The target is a winged helix DNA-binding domain-containing protein from Actinomycetes, or possibly one domain of it. The site spans two helical stretches and nearby loops, and the binder is an antibody Fv, numbered sequentially along each chain. All structures and outcomes here are computed predictions, and none comes from an experiment.

Target sequence: MVEVRGWTSPDAWILASITTSRRGSTLSRVIGTADAFNHGIPSRDQLASSFGALIDAGLVDVTDGRFRLTRNGKRIRKTWRGGAFEWGQVLPRLEPIPRSSREYPLTSEEWQRAYDEYYPPERRSR

Starting design: VH: QVQLVQSGAEVKKPGSSVKVSCKASGGSFSKYAIGWVRQAPGQGLEWMGVIVPIYDVIDYPQRFQGRVTITADESTATAYMELRSLRSDDTAVYYCARFAVGSTDDDDDVYWGQGTLVTVSS VL: DIQMTQSPSSLSASVGDRVTITCRASDMINEFLNWYQHKPGEAPKLLIYSASSLHTGVPSRFSGSGSGTDFTLTINNLQPEDFATYYCQQELTISRSFGGGTKVEIK

Backbone model:
Amino acid sequence: MVEVRGWTSPDAWILASITTSRRGSTLSRVIGTADAFNHGIPSRDQLASSFGALIDAGLVDVTDGRFRLTRNGKRIRKTWRGGAFEWGQVLPRLEPIPRSSREYPLTSEEWQRAYDEYYPPERRSR
Amino acid sequence: QVQLVQSGAEVKKPGSSVKVSCKASGGSFSKYAIGWVRQAPGQGLEWMGVIVPIYDVIDYPQRFQGRVTITADESTATAYMELRSLRSDDTAVYYCARFAVGSTDDDDDVYWGQGTLVTVSS
Amino acid sequence: DIQMTQSPSSLSASVGDRVTITCRASDMINEFLNWYQHKPGEAPKLLIYSASSLHTGVPSRFSGSGSGTDFTLTINNLQPEDFATYYCQQELTISRSFGGGTKVEIK
Repeated sequence: MVEVRGWTSPDAWILASITTSRRGSTLSRVIGTADAFNHGIPSRDQLASSFGALIDAGLVDVTDGRFRLTRNGKRIRKTWRGGAFEWGQVLPRLEPIPRSSREYPLTSEEWQRAYDEYYPPERRSR
Repeated sequence: QVQLVQSGAEVKKPGSSVKVSCKASGGSFSKYAIGWVRQAPGQGLEWMGVIVPIYDVIDYPQRFQGRVTITADESTATAYMELRSLRSDDTAVYYCARFAVGSTDDDDDVYWGQGTLVTVSS
Repeated sequence: DIQMTQSPSSLSASVGDRVTITCRASDMINEFLNWYQHKPGEAPKLLIYSASSLHTGVPSRFSGSGSGTDFTLTINNLQPEDFATYYCQQELTISRSFGGGTKVEIK
């Protein structure tokens, strides 16, 4: 099913926040990386929407609680020599690919645990 | 007390490369951003790029893509900036800086290295 | 990359003056804006973070205001040690780009 709604800057932001390493990113690491890139905590709803569409497009795989870029996902993320990239170029590369409206099954409890791991309550009282 | 200590001044020929080191003492390195900034004579501060080791994040401005490589060694708490294909207009003082990242409220937690003069001349 | 446009590029002022420096971001950066002071031979010095928060040890004659895309640094009662170059820097994104700088010179 192809939805008329296209890819968005938040989708590109979430894709960019997944490591290119074969080890993959835990949800907590995705949240932390997203925050480092753009000074923002992705909401549960944003992650569910973006992961769902990215997985459906064959750009992201999930196993054992880790999100990994597929070969096609790495092509979209395209990393310059030395590991760097300009994340703003991700959205144009997504645009030719149909976007679904499927959501990744992410509970509020799972999101909260990942957020608390990234930003433990004791640091918030600083 | 965190201190950032950079390697010493260098004189280089055009076409060569330079690798400047930045060692953090008195604190952790891996959960922070290490950024690089330069100032050429008579010019403003110029952002060169950043590494955030814990997240495998490396980012460079477009004008440095392909010429700069920023790396980190967490075991020695040292970041490196390598600039290749040097030109005379790369003569500058190069600074490293450690910044907090994200929404976690250490926005004023910034430490700067002392600077490294790199002179590129025939 | 977010472009930061500073104005003016230089200004002349006397001790005791009030000076105002502006900075505009090419994209919305909310309050994620720093102001730095830079003097020759020294590392940059953080003055203001989060658009309006004064860094520890910075005199209260410095103040920052603005949000979104338009920001202002104000120096009241300019002192001899304030003759320097001032830079805005966005910190919304990991690419911490600087404005072009404003050189404050003695009149």

At the start, heavy-chain CDR-H2 lies along the target helix running from Arg29 to Phe37. CDR-H3 reaches target Asp35, Tyr118 and Tyr119, while the light chain gathers around target His39.

## Variant 1

Heavy-chain Thr104 to Arg and Asp105 to Tyr, with light-chain Glu91 to Phe, give a variant that is superior by the score. In CDR-H3, Thr104 lay against target Tyr118 and Tyr119; the longer Arg reaches target Ile41, keeps Tyr119 and hydrogen-bonds to Tyr115. Asp105 only grazed the target, whereas Tyr rests on target Tyr118 and Tyr119. Light-chain Phe91 trades a backbone hydrogen bond to target His39 for packing against it. Larger side chains probably suit these aromatic surfaces, though no mutation can be credited alone. All three are kept.

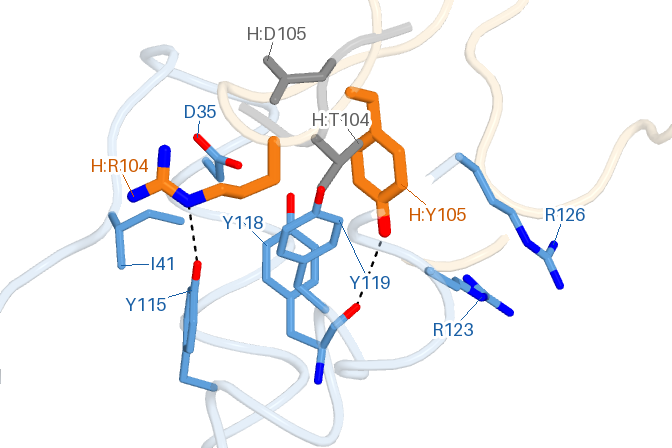
Heavy-chain Thr104 to Arg and Asp105 to Tyr near target Ile41, Tyr115, Tyr118 and Tyr119, with old side chains gray, new ones orange and target residues blue. Throughout, dashed lines are the polar contacts of just the one model drawn; the description keeps to bonds found in a majority of the models.

## Variant 2

Changing heavy-chain Lys31 to Ile and Val57 to Ile, and light-chain Phe32 to Tyr, is predicted to be advantageous. Lys31, in CDR-H1, sat near target Arg123, so a neutral residue plausibly relieves repulsion. Ile57 retains the contact with target Phe37 and extends to Thr33. Light-chain Tyr32 lies against target His39 as Phe did. These mutations also carry forward.

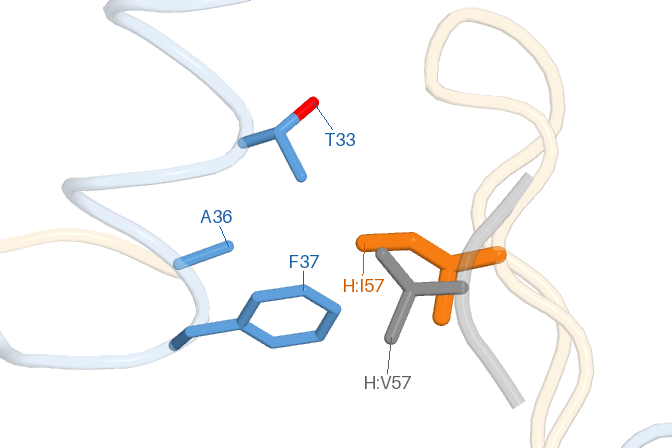
Heavy-chain Val57 to Ile beside target Thr33, Ala36 and Phe37.

## Variant 3

With heavy-chain Ser30 to Gly and light-chain Ser53 to Lys and Ser95 to Val, the design is superior by the score. Only Val95, in CDR-L3, gains a steady contact, a nonpolar one with target Ala84. Elsewhere, heavy-chain Gln62 hydrogen-bonds to the backbone of target Gly82. A closer fit to this loop may explain the gain. This becomes the best design so far.

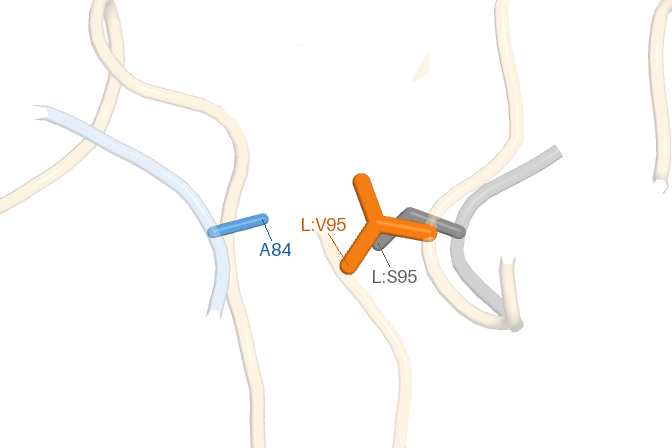
Light-chain Ser95 to Val beside target Ala84.

## Variant 4

Heavy-chain Ser103 to Thr, combined with light-chain Tyr32 to Asn and Leu92 to Phe, is predicted to be severely damaging. Thr103 preserves the hydrogen bonds to target Asp35, and Phe92 the backbone bond to His39. Asn32, however, scarcely reaches target His39, and heavy-chain Gln62 loses target Gly82 and Gly83. These losses may contribute, and the variant is set aside.

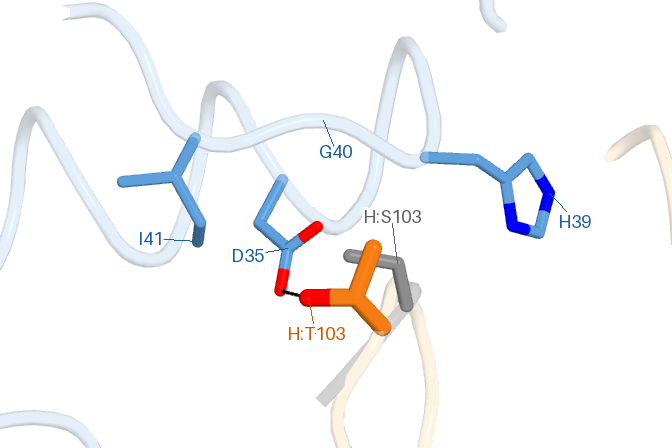
Heavy-chain Ser103 to Thr near target Asp35 and His39.

## Variant 5

Mutating heavy-chain Ile31 to Leu, Ile54 to Thr and Tyr55 to Lys leaves the design far inferior by the score. Leu31 remains peripheral, and Thr54 still holds target Arg29. Tyr55 covered target Arg29, Gly32, Thr33 and Ala36, but Lys meets only Gly32 and Thr33, and the pose shifts. A flexible, charged chain seems a poor substitute for a ring lying over small helical residues.

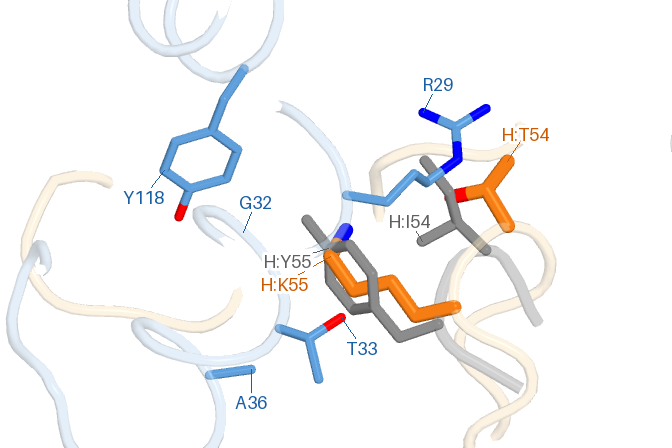
Heavy-chain Tyr55 to Lys and Ile54 to Thr near target Arg29, Gly32, Thr33 and Ala36.

## Variant 6

Heavy-chain Tyr32 to Lys and Tyr105 to Trp, with light-chain Phe91 to Ser, are predicted to be tolerated. Trp105 keeps target Tyr118 and Arg123 and adds Tyr119. Against that, Lys32 brings a positive charge near target Arg123, and Ser91 largely lets go of target His39. Gains and losses may cancel, and the best design so far stands.

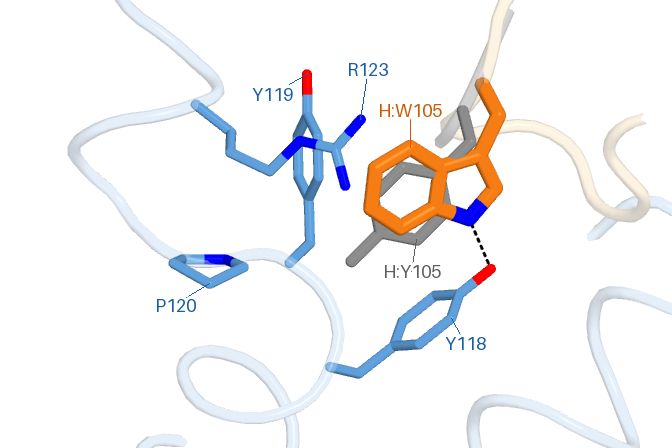
Heavy-chain Tyr105 to Trp near target Tyr118, Tyr119 and Arg123.

## Variant 7

The variant carrying heavy-chain Ile54 to Trp and Arg104 to Met, plus light-chain Tyr32 to Arg, is greatly inferior by the score. Trp54 adds target Arg123 to its Arg29 contact, and Met104 covers the same residues as Arg. Arg32 still meets target His39, but light-chain Phe91 and Leu92 both lose their backbone hydrogen bonds to it. Disturbance there is a possible cause.

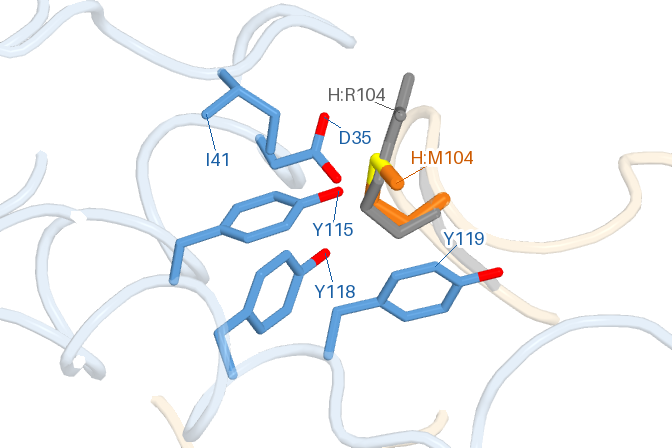
Heavy-chain Arg104 to Met among target Ile41, Tyr115, Tyr118 and Tyr119.

## Variant 8

Heavy-chain Tyr55 to Leu and Ser103 to Gly, with light-chain Leu92 to Met, are predicted to be highly damaging. Leu55 gives up target Thr33 and Ala36. Gly103 has no hydroxyl to offer target Asp35 and loses all steady contact, while neighbouring Arg104 and Tyr105 leave target Tyr118. Met92 keeps its backbone bond, so the heavy-chain losses are the likelier explanation.

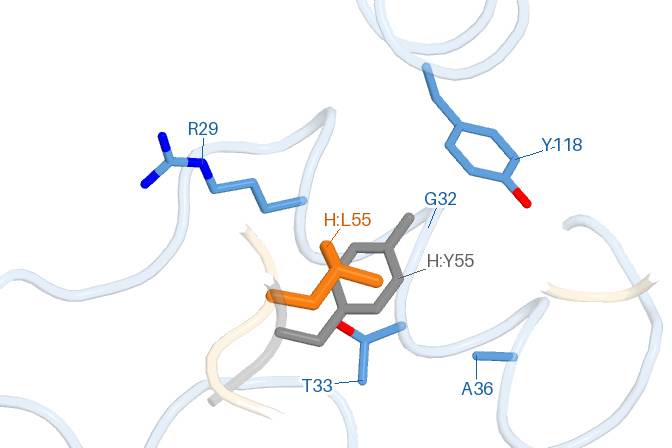
Heavy-chain Tyr55 to Leu near target Arg29, Gly32, Thr33 and Ala36.

## Variant 9

Replacing heavy-chain Tyr55 with Arg and Asp59 with Pro, and light-chain Leu92 with Ile, makes the design far inferior by the score. The complex cannot be placed reliably, so its contacts are unknown. The mutations remove both the ring on the target helix and the Asp that hydrogen-bonded to the backbone of target Phe85, and either could matter.

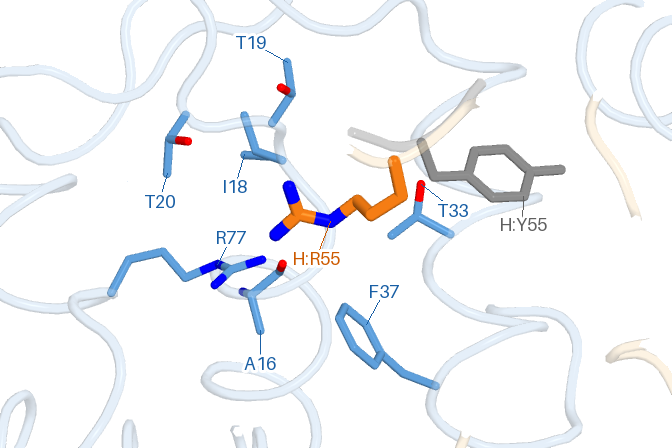
Heavy-chain Tyr55 to Arg, laid onto the earlier design's pose, near target Thr19, Thr33 and Phe37.

## Variant 10

For heavy-chain Gly102 to Asp with light-chain Tyr32 to Ile and Ile94 to Leu, the predicted effect is severely damaging. No dependable pose emerges. Gly102 sat just off target Asp35, Ala36 and Tyr118, where Asp might add crowding and repulsion. Ile32 also removes a ring from target His39, while Leu94 reshapes a side chain that met target Ala36 and Phe37.

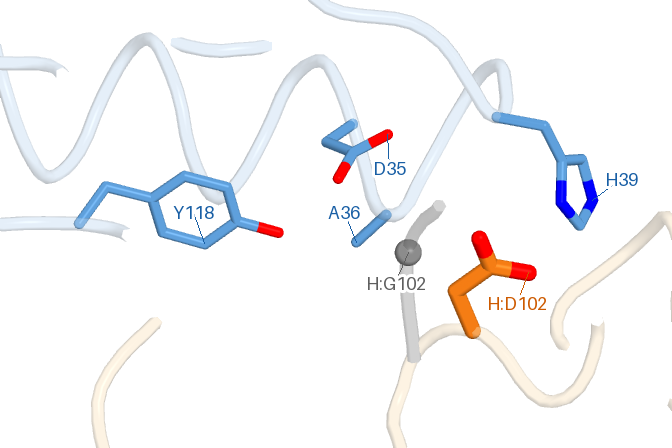
Heavy-chain Gly102 to Asp, laid onto the earlier design's pose, near target Asp35, Ala36 and Tyr118.

## Variant 11

Heavy-chain Gly102 to Gln and Tyr105 to His, with light-chain Tyr32 to Trp, prove much inferior by the score. Gln102 now presses on target Gly32 and Tyr118, His105 gives up its packing on target Tyr118, and Trp32 stays on target His39. The pose moves, suggesting that added bulk is hard to accommodate.

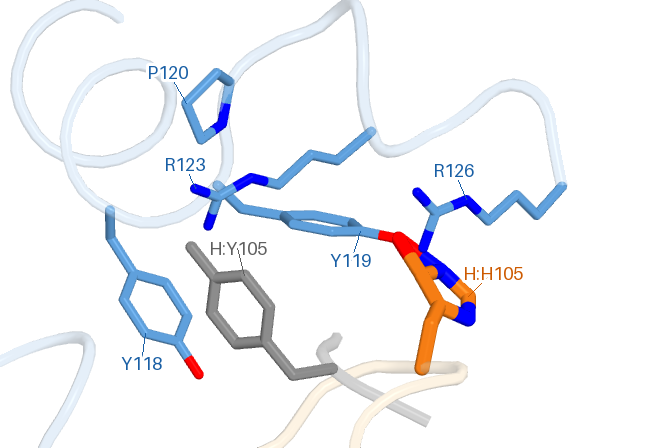
Heavy-chain Tyr105 to His near target Tyr118, Tyr119 and Arg123.

## Variant 12

The combination of heavy-chain Asp56 to Glu and Arg104 to Tyr with light-chain Ile94 to Leu is predicted to be tolerated. Glu56 keeps the hydrogen bond to target Thr19 and adds Ser21. Tyr104 leaves target Tyr118 but retains Ile41, Tyr115 and Tyr119, so bulk may matter more than charge here. Leu94 keeps target Phe37 but not Ala36. The best design so far is unchanged.

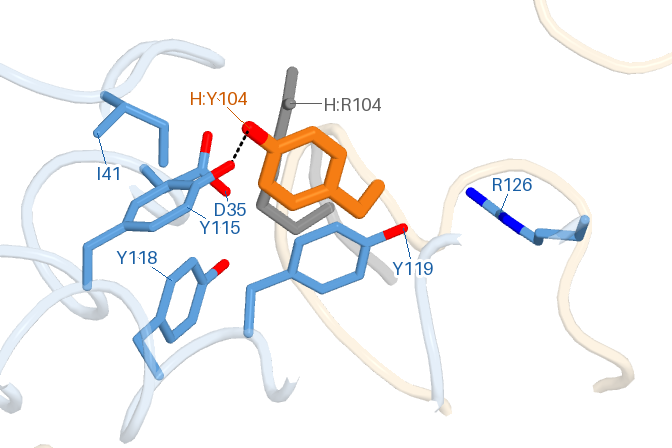
Heavy-chain Arg104 to Tyr among target Ile41, Tyr115, Tyr118 and Tyr119.

## Variant 13

Heavy-chain Asp56 to Arg, Ser103 to Lys and Tyr105 to Gln are together inferior by the score. Arg56 loses the hydrogen bond to target Thr19, and Gln105 leaves target Tyr118 and Arg123. Lys103 gives up the side-chain bond to target Asp35 and takes over Ile41 from heavy-chain Arg104, which now sits near the like-charged target Arg123. This rearrangement of CDR-H3 appears unfavourable.

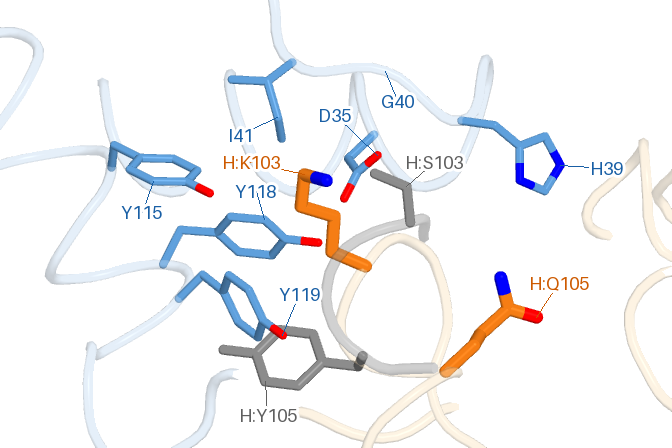
Heavy-chain Ser103 to Lys and Tyr105 to Gln near target Asp35, Ile41, Tyr118 and Tyr119.

## Variant 14

Heavy-chain Tyr55 to Val and Gly102 to Ser, with light-chain Leu92 to Thr, are predicted to be strongly damaging. Ser102 gains hydrogen bonds to target Asp35 and Tyr118, and Thr92 keeps its backbone bond. But Val55 meets only target Phe37, the pose shifts, and heavy-chain Asp59 loses target Ala84 and Phe85. The new bonds apparently cannot offset this.

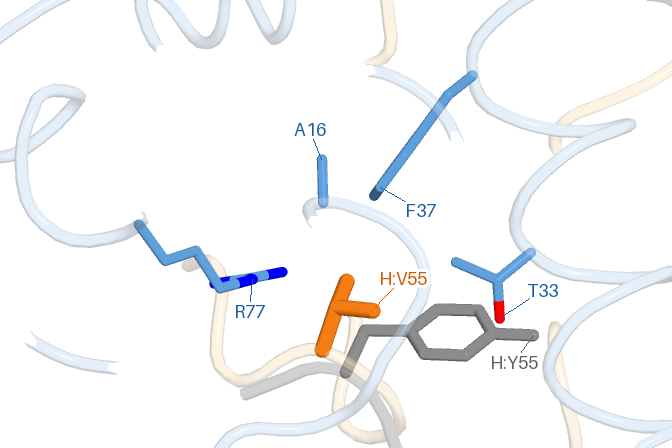
Heavy-chain Tyr55 to Val, with the old binder laid onto the new pose, near target Thr33 and Phe37.

## The resulting design

Variant 3, which accumulates the mutations of the first three variants, is the best overall. It is far superior to the start by the score, and its interface is predicted with confidence.

Final design: VH: QVQLVQSGAEVKKPGSSVKVSCKASGGSFGIYAIGWVRQAPGQGLEWMGVIVPIYDIIDYPQRFQGRVTITADESTATAYMELRSLRSDDTAVYYCARFAVGSRYDDDDVYWGQGTLVTVSS VL: DIQMTQSPSSLSASVGDRVTITCRASDMINEYLNWYQHKPGEAPKLLIYSASKLHTGVPSRFSGSGSGTDFTLTINNLQPEDFATYYCQQFLTIVRSFGGGTKVEIK

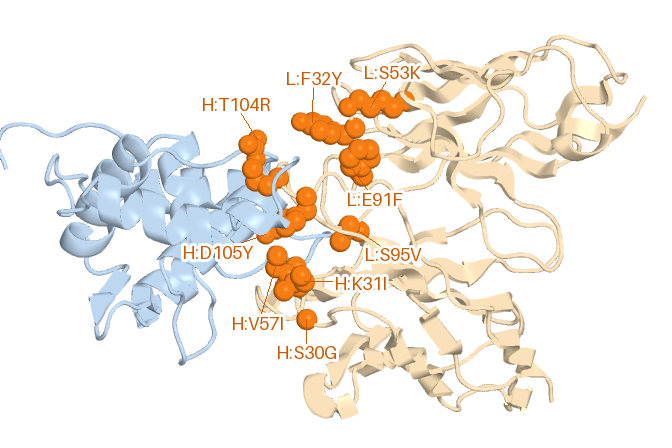
The final complex, with the target pale blue, the binder pale orange and side chains that differ from the start as orange spheres.

## What the target wants

Because mutations came in groups, each preference is an inference. On the heavy chain, the predictions favor Tyr55 across the helix from target Arg29 to Ala36, Gly102 where space seems limited, and Ser103 bonded to target Asp35. They favor a large residue at 104, Arg or Tyr, and Tyr or Trp at 105, against the target's tyrosine cluster. An acidic residue at 56 suits target Thr19, and Asp59 and Gln62 hold the loop from target Gly82 to Phe85.

On the light chain, they favor Tyr32 and Leu92 around target His39, with its backbone hydrogen bonds intact, and nonpolar residues at 94 and 95 against target Phe37 and Ala84.

They argue against replacing heavy-chain Tyr55 with an aliphatic or basic residue, adding a side chain at heavy-chain 102, disturbing the light chain around target His39, and placing positive charge near target Arg123.